The binder covered a surface of strands and loops on its target, a DUF4265 domain-containing protein from Actinomycetes. That surface mixed aromatic and aliphatic side chains with charged groups and exposed backbone. The binder was a 120-residue nanobody, numbered here sequentially along its chain.

Target sequence: MGLTKIRFHLEVDEDGWPPAESEGLWAEPLGDGRFRVDNTPWFVRGISAEDTVKAAPGADGVLWFMETLERSGHQTIRVIPRTDGPLNGDQQLVLDAFAPLGVAGEGFSQALRIVALDIDRDADLAAVKKLCIDGEADGRWHYEEGSVTSEWLAI

Starting nanobody: DVQLVESGGGLVQAGGSLRLSCAASGFPVGKSPIYWGRQAPGKGREWVSDINFYLGETYYASSVKGRFTISRDNAKNTLYLQMNNLKPEDTALYYCVKEFHEDGEVKAVWGQGTQVTVSS

Backbone model:
Amino acid sequence: MGLTKIRFHLEVDEDGWPPAESEGLWAEPLGDGRFRVDNTPWFVRGISAEDTVKAAPGADGVLWFMETLERSGHQTIRVIPRTDGPLNGDQQLVLDAFAPLGVAGEGFSQALRIVALDIDRDADLAAVKKLCIDGEADGRWHYEEGSVTSEWLAI
Amino acid sequence: DVQLVESGGGLVQAGGSLRLSCAASGFPVGKSPIYWGRQAPGKGREWVSDINFYLGETYYASSVKGRFTISRDNAKNTLYLQMNNLKPEDTALYYCVKEFHEDGEVKAVWGQGTQVTVSS
């Protein structure tokens, strides 16, 4: 129960994405300003669940991310189901599609309909990536690679 | 500061049409997560329609799909809901909602709403 929130600065582009200037992620303190990330980001790029990061209090007393110390090997994938496609914008159907591959995730926001997926080290990356690609090609969803490994990229 | 002001409601006979407006201030409608909801008398809130500002995709509750059309005018910073073929069950207070996604949380600001009453 020793989770704490680490804040990550977000760069908002000219189109307004992401619609926040910071994201908070829950993390387990490991000592000496080190933390293990406990959840999967909706917006932050380059961070995955179980990554070890360094964070420190800023002038405001809030813990701010400083750098990644060790990557966990998890992939972070974000999926938005299309309303003009077979899933009719339903975030649960995204979760249902990835569950047989052992991929867990969480839906976020009525207005954005983001599903953040955590793909652990033991996942069948080829099968997961194929599903991502096939779903985008057949109109089920848009997806993005929030944080992925070299192994994922080589597929 | 964020403010949402709905207008365009009224009394209309079944089969009629109304166009609702949500005038926004304090943020750009075309770059922000915003949607229409409604609340019928004695019932909970119901999501009605939204437009994904980043992808431009529109979403509709099954009860209104084909009859309602969401749109926006970025120059006027206004969100619209065109309601056609209105039914008595569409009677509700209609409001727009701006979501805030700061710090990994979803928080919302609501307009006061505009009443739509559909008589049979």

The nanobody's CDR1 loop lay by target E14, D15 and P19, while CDR2 reached from target W17 to R82 and R113. CDR3 spanned the target strands bearing K5, R7 and G24 and the target loop from S109 to L112.

All structures and binding effects described here were computed, not measured. Each mutant was made from, and compared with, the best design so far, called the template.

## Mutant 1

Our model estimated that K to N at position 31, E to N at position 99 and E to H at position 102 together greatly diminished binding. In the template, binder K31 hydrogen-bonded to the backbone of target E14, binder E99 to target S109, Q110 and A111, and binder E102 to target E21 and S22. The mutant could not be placed reliably, and no single substitution could be blamed. None was kept.

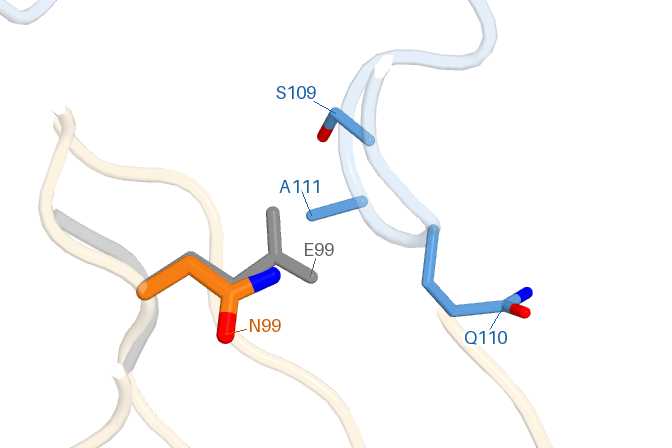
E to N at position 99, overlaid on the template's pose, with the old side chain gray, the new one orange and target S109, Q110 and A111 blue. Only one of the repeated predictions is pictured each time, with dashes for its possible hydrogen bonds; the description keeps to bonds found in a majority of the models.

## Mutant 2

With P to N at position 33, the mutant was predicted to bind far more weakly than the template. This CDR1 proline had rested against target P19, whereas asparagine yielded no dependable complex. Proline's nonpolar ring, its rigidity or both may have mattered, and it stayed.

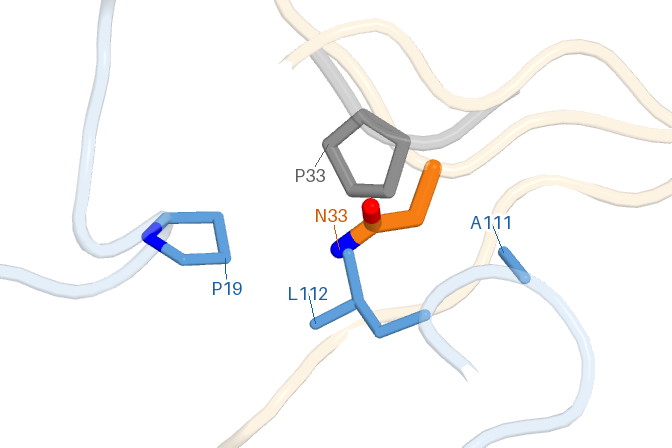
P to N at position 33, near target P19, A111 and L112.

## Mutant 3

When E to F at position 99 was made, binding was expected to be much poorer. The CDR3 glutamate had hydrogen-bonded to target S109 and the backbone of target Q110 and A111. Phenylalanine's side chain cannot form those bonds, which may explain why no convincing bound arrangement emerged. The template was unchanged.

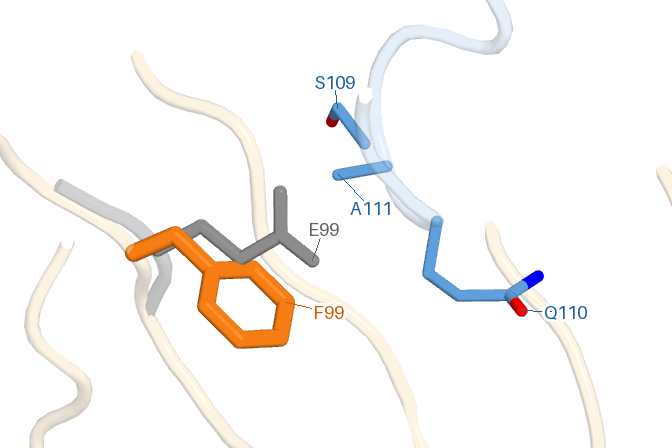
E to F at position 99, overlaid on the template's pose beside target S109, Q110 and A111.

## Mutant 4

For G to H at position 104, the prediction was better binding. The CDR3 glycine had only grazed the target. Histidine lay against target L25, N39 and W42, hydrogen-bonded to that tryptophan and paired backbones with target G24. Binder V106 also gained contact with target W42, although binder E102 lost its bonds to the target backbone. Filling unused space with a polar ring apparently outweighed the losses, and this mutant became the template.

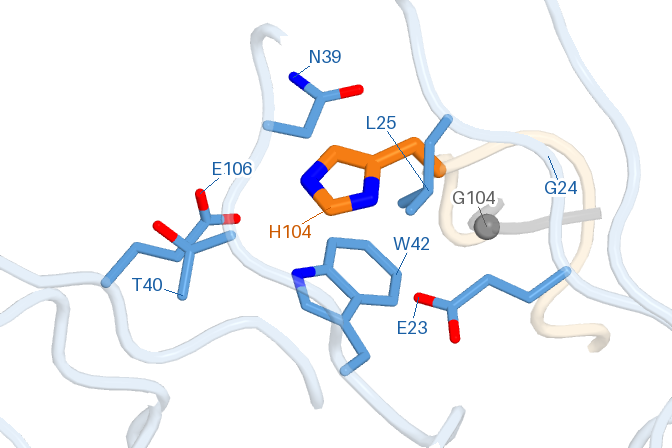
G to H at position 104, among target G24, L25, N39, W42 and E106.

## Mutant 5

Once E to Y at position 99 was made, the modelled interaction was severely undermined. Glutamate had bonded to target S109 and Q110, while tyrosine left the binder's placement uncertain. Its hydroxyl, carried on a bulky ring, seemed no replacement for a carboxylate. The substitution was dropped.

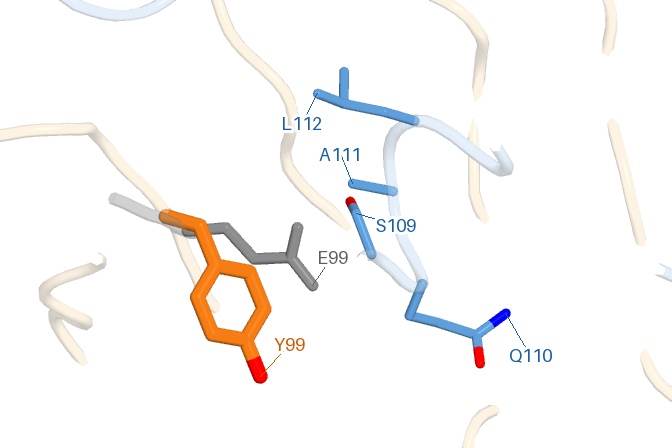
E to Y at position 99, overlaid on the template's pose beside target S109 through L112.

## Mutant 6

With E to N at position 99, the binder's hold was predicted to loosen sharply. No trustworthy complex remained to compare with glutamate's bonds to target S109 and Q110. Asparagine is polar but shorter and neutral, suggesting that this site needed reach, charge or both. Binder E99 was retained.

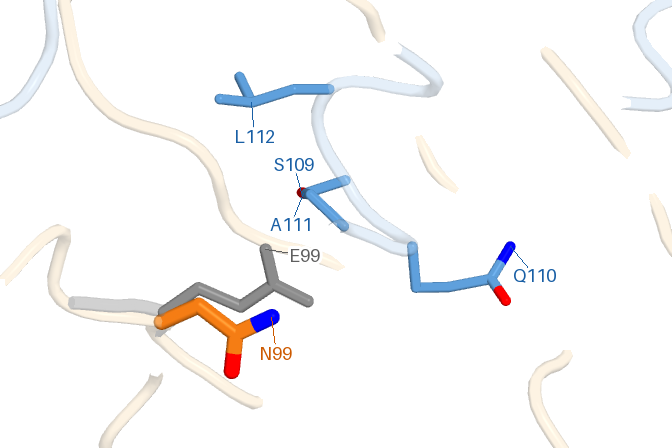
E to N at position 99, overlaid on the template's pose beside target S109 through L112.

## Mutant 7

Our model estimated that H to Y at position 101 boosted binding. Like histidine, this CDR3 tyrosine touched target F43 and L112 and hydrogen-bonded to target S109, but it also reached target P19 and W42. Nearby, binder D103 traded a backbone hydrogen bond to target K5 for a salt bridge, and binder H104 gained a bond to target E106. The larger ring probably filled this hydrophobic patch better. It was carried forward.

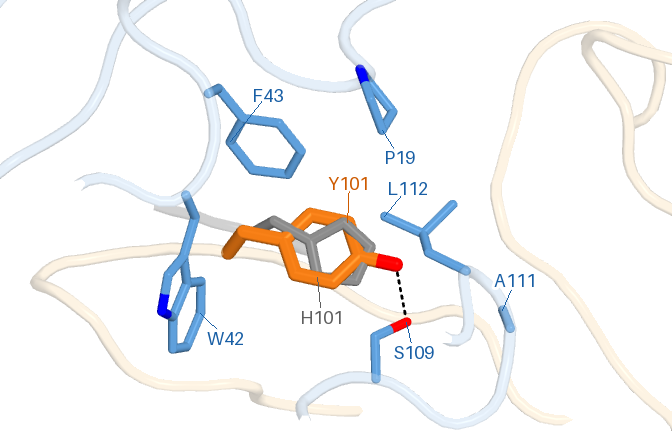
H to Y at position 101, among target P19, W42, F43, S109 and L112.

## Mutant 8

The mutant combining Y to K at position 54, L to F at position 55 and T to I at position 58 was predicted to bind more tightly than the template. All three lay in CDR2. Lysine kept tyrosine's contact with target W17, and position 58 still only brushed target T83. Phenylalanine settled against target I80 and H142, where the template's leucine had no lasting contact, and binder F53 gained contact with target L112. Added nonpolar packing was a plausible cause, but credit could not be divided. All three entered the template.

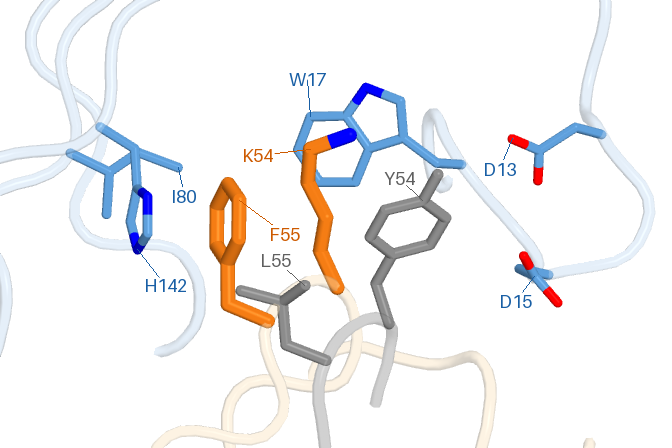
Y to K at position 54 and L to F at position 55, near target W17, I80 and H142.

## Mutant 9

When H to W at position 104 was made, binding was expected to be poorer. Tryptophan contacted target L25, N39, W42 and E106 but lacked histidine's hydrogen bonds to target G24, W42 and E106. Extra bulk apparently could not repay those polar contacts, and histidine stayed.

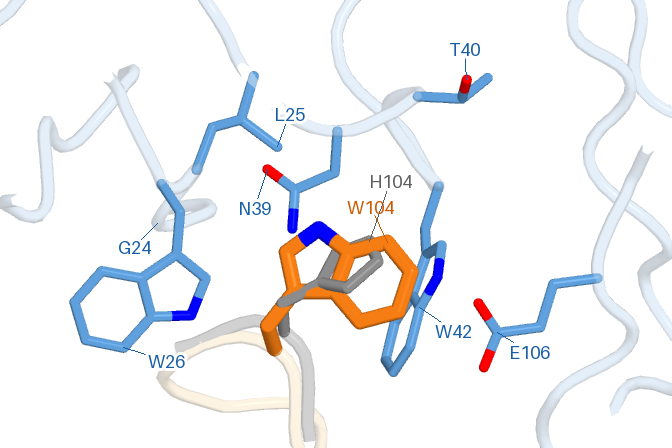
H to W at position 104, among target G24, L25, N39, W42 and E106.

## Mutant 10

For the reversal I to T at position 58, the prediction was about the same binding. Isoleucine had skimmed target T83, whereas threonine's backbone hydrogen-bonded to it, as did binder E57, without evident benefit. The earlier CDR2 gain therefore probably came from position 54, 55 or both. The template kept isoleucine.

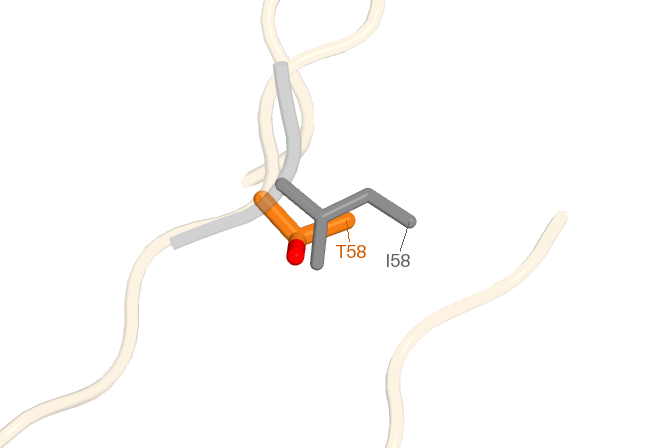
I to T at position 58, with no target residue close enough to draw.

## Mutant 11

Once H to N at position 104 was made, the computed interaction was greatly weakened. Asparagine hydrogen-bonded to target N39 and touched target W42, but lost histidine's bonds to target G24, W42 and E106. Taken with glycine and tryptophan, this suggested that the site rewarded histidine's particular size and placement of polar atoms. The template stood.

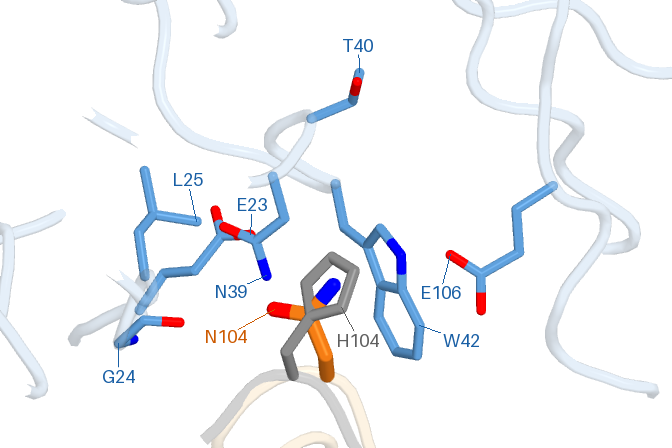
H to N at position 104, among target G24, N39, W42 and E106.

## Mutant 12

With Y to T at position 35, the binder's hold was predicted to tighten. The CDR1 tyrosine had leaned on target Q110, which the smaller threonine scarcely reached. No new contact appeared, so the contacts did not explain the gain. This mutant became the template.

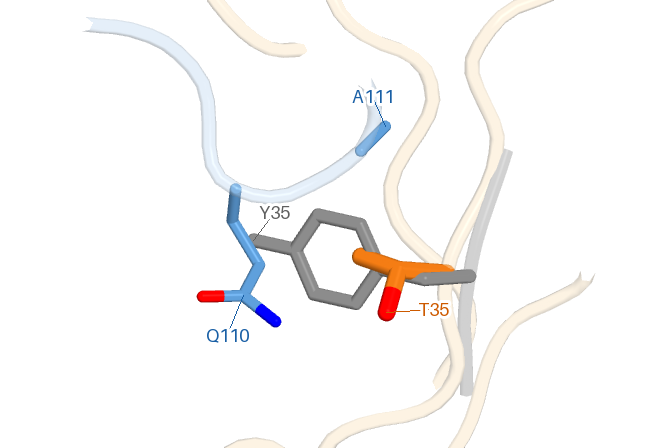
Y to T at position 35, near target Q110 and A111.

## Mutant 13

Our model estimated that K to G at position 54 greatly diminished binding. Lysine had lain against target W17, and glycine almost abandoned that contact. Binder F53, E57 and E99 also lost packing against target L112, R82 and A111, respectively. Lysine and tyrosine both offer carbon surface to the tryptophan, while glycine has no side chain and may have slackened CDR2. Lysine stayed.

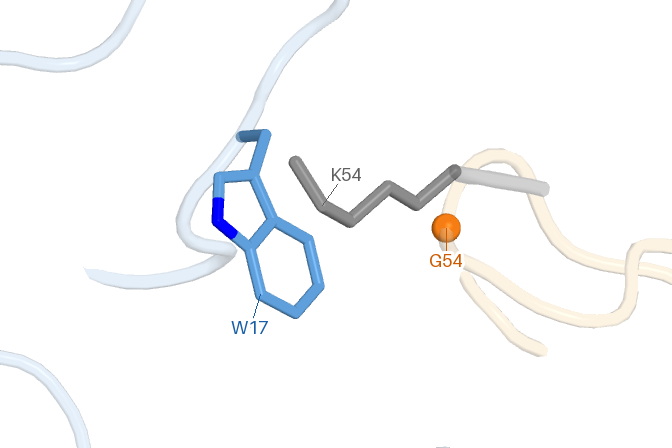
K to G at position 54, beside target W17.

## Mutant 14

With K to N at position 31 alone, the mutant was predicted to bind more weakly than the template. Lysine had hydrogen-bonded to the backbone of target E14 and rested on target D15, which asparagine hardly touched. A long, positive side chain probably suited this acidic loop better, and lysine was retained.

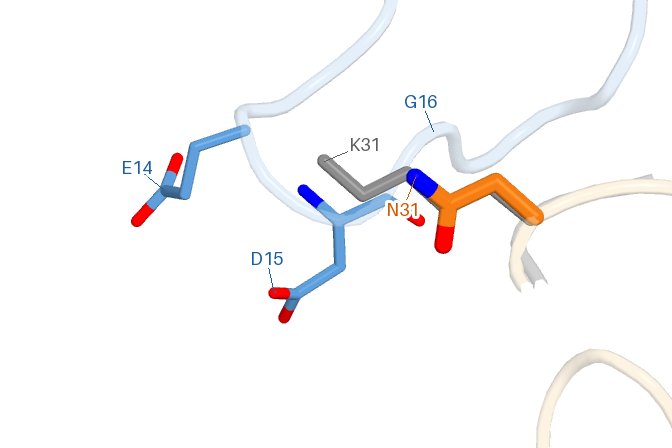
K to N at position 31, near target E14, D15 and G16.

## Mutant 15

When F to M at position 53 was made, binding was expected to be comparable. Both CDR2 side chains covered target G16, W17, P19 and L112, suggesting that hydrophobic bulk mattered more than aromaticity. Binder D103 lost a backbone bond to target W26 at no apparent cost. The template kept phenylalanine.

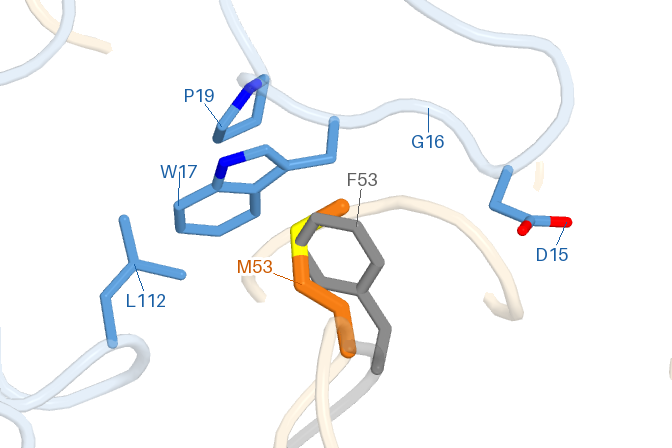
F to M at position 53, among target G16, W17, P19 and L112.

## What this target wanted

The best design was mutant 12, predicted to bind far better than the starting nanobody, with a confidently modelled interface. It carried Y to T at position 35, Y to K at position 54, L to F at position 55, T to I at position 58, H to Y at position 101 and G to H at position 104.

Final nanobody: DVQLVESGGGLVQAGGSLRLSCAASGFPVGKSPITWGRQAPGKGREWVSDINFKFGEIYYASSVKGRFTISRDNAKNTLYLQMNNLKPEDTALYYCVKEFYEDHEVKAVWGQGTQVTVSS

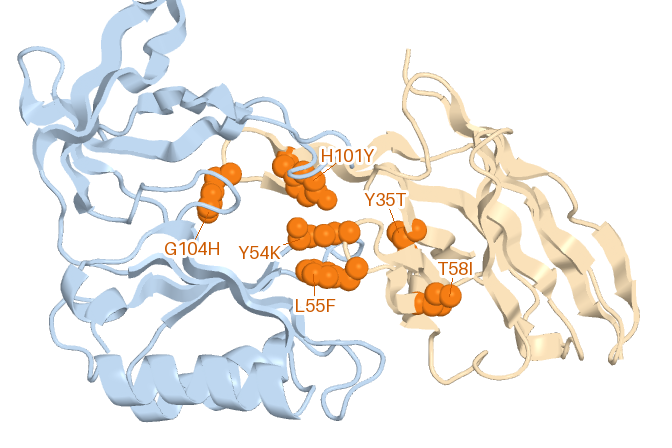
The final complex, with the target pale blue, the binder pale orange and side chains that differ from the start as orange spheres.

In CDR3, the predictions favored glutamate at position 99 to bond with the target's S109 loop, tyrosine at 101 to fill the patch around target F43, and histidine at 104 to combine packing with bonds to target G24, W42 and E106. Binder D50 and D103 formed salt bridges with basic target residues, but were never varied.

In CDR1, they favored lysine at position 31 by the target's acidic loop, proline at 33 against target P19, and threonine over tyrosine at 35. In CDR2, they favored lysine at 54 together with phenylalanine at 55, covering target W17, I80 and H142. Position 53 accepted phenylalanine or methionine, and 58 accepted isoleucine or threonine.

The predictions argued against aromatic rings or asparagine at binder position 99, tryptophan or asparagine at 104, asparagine at 31 or 33, and removing the side chain at 54.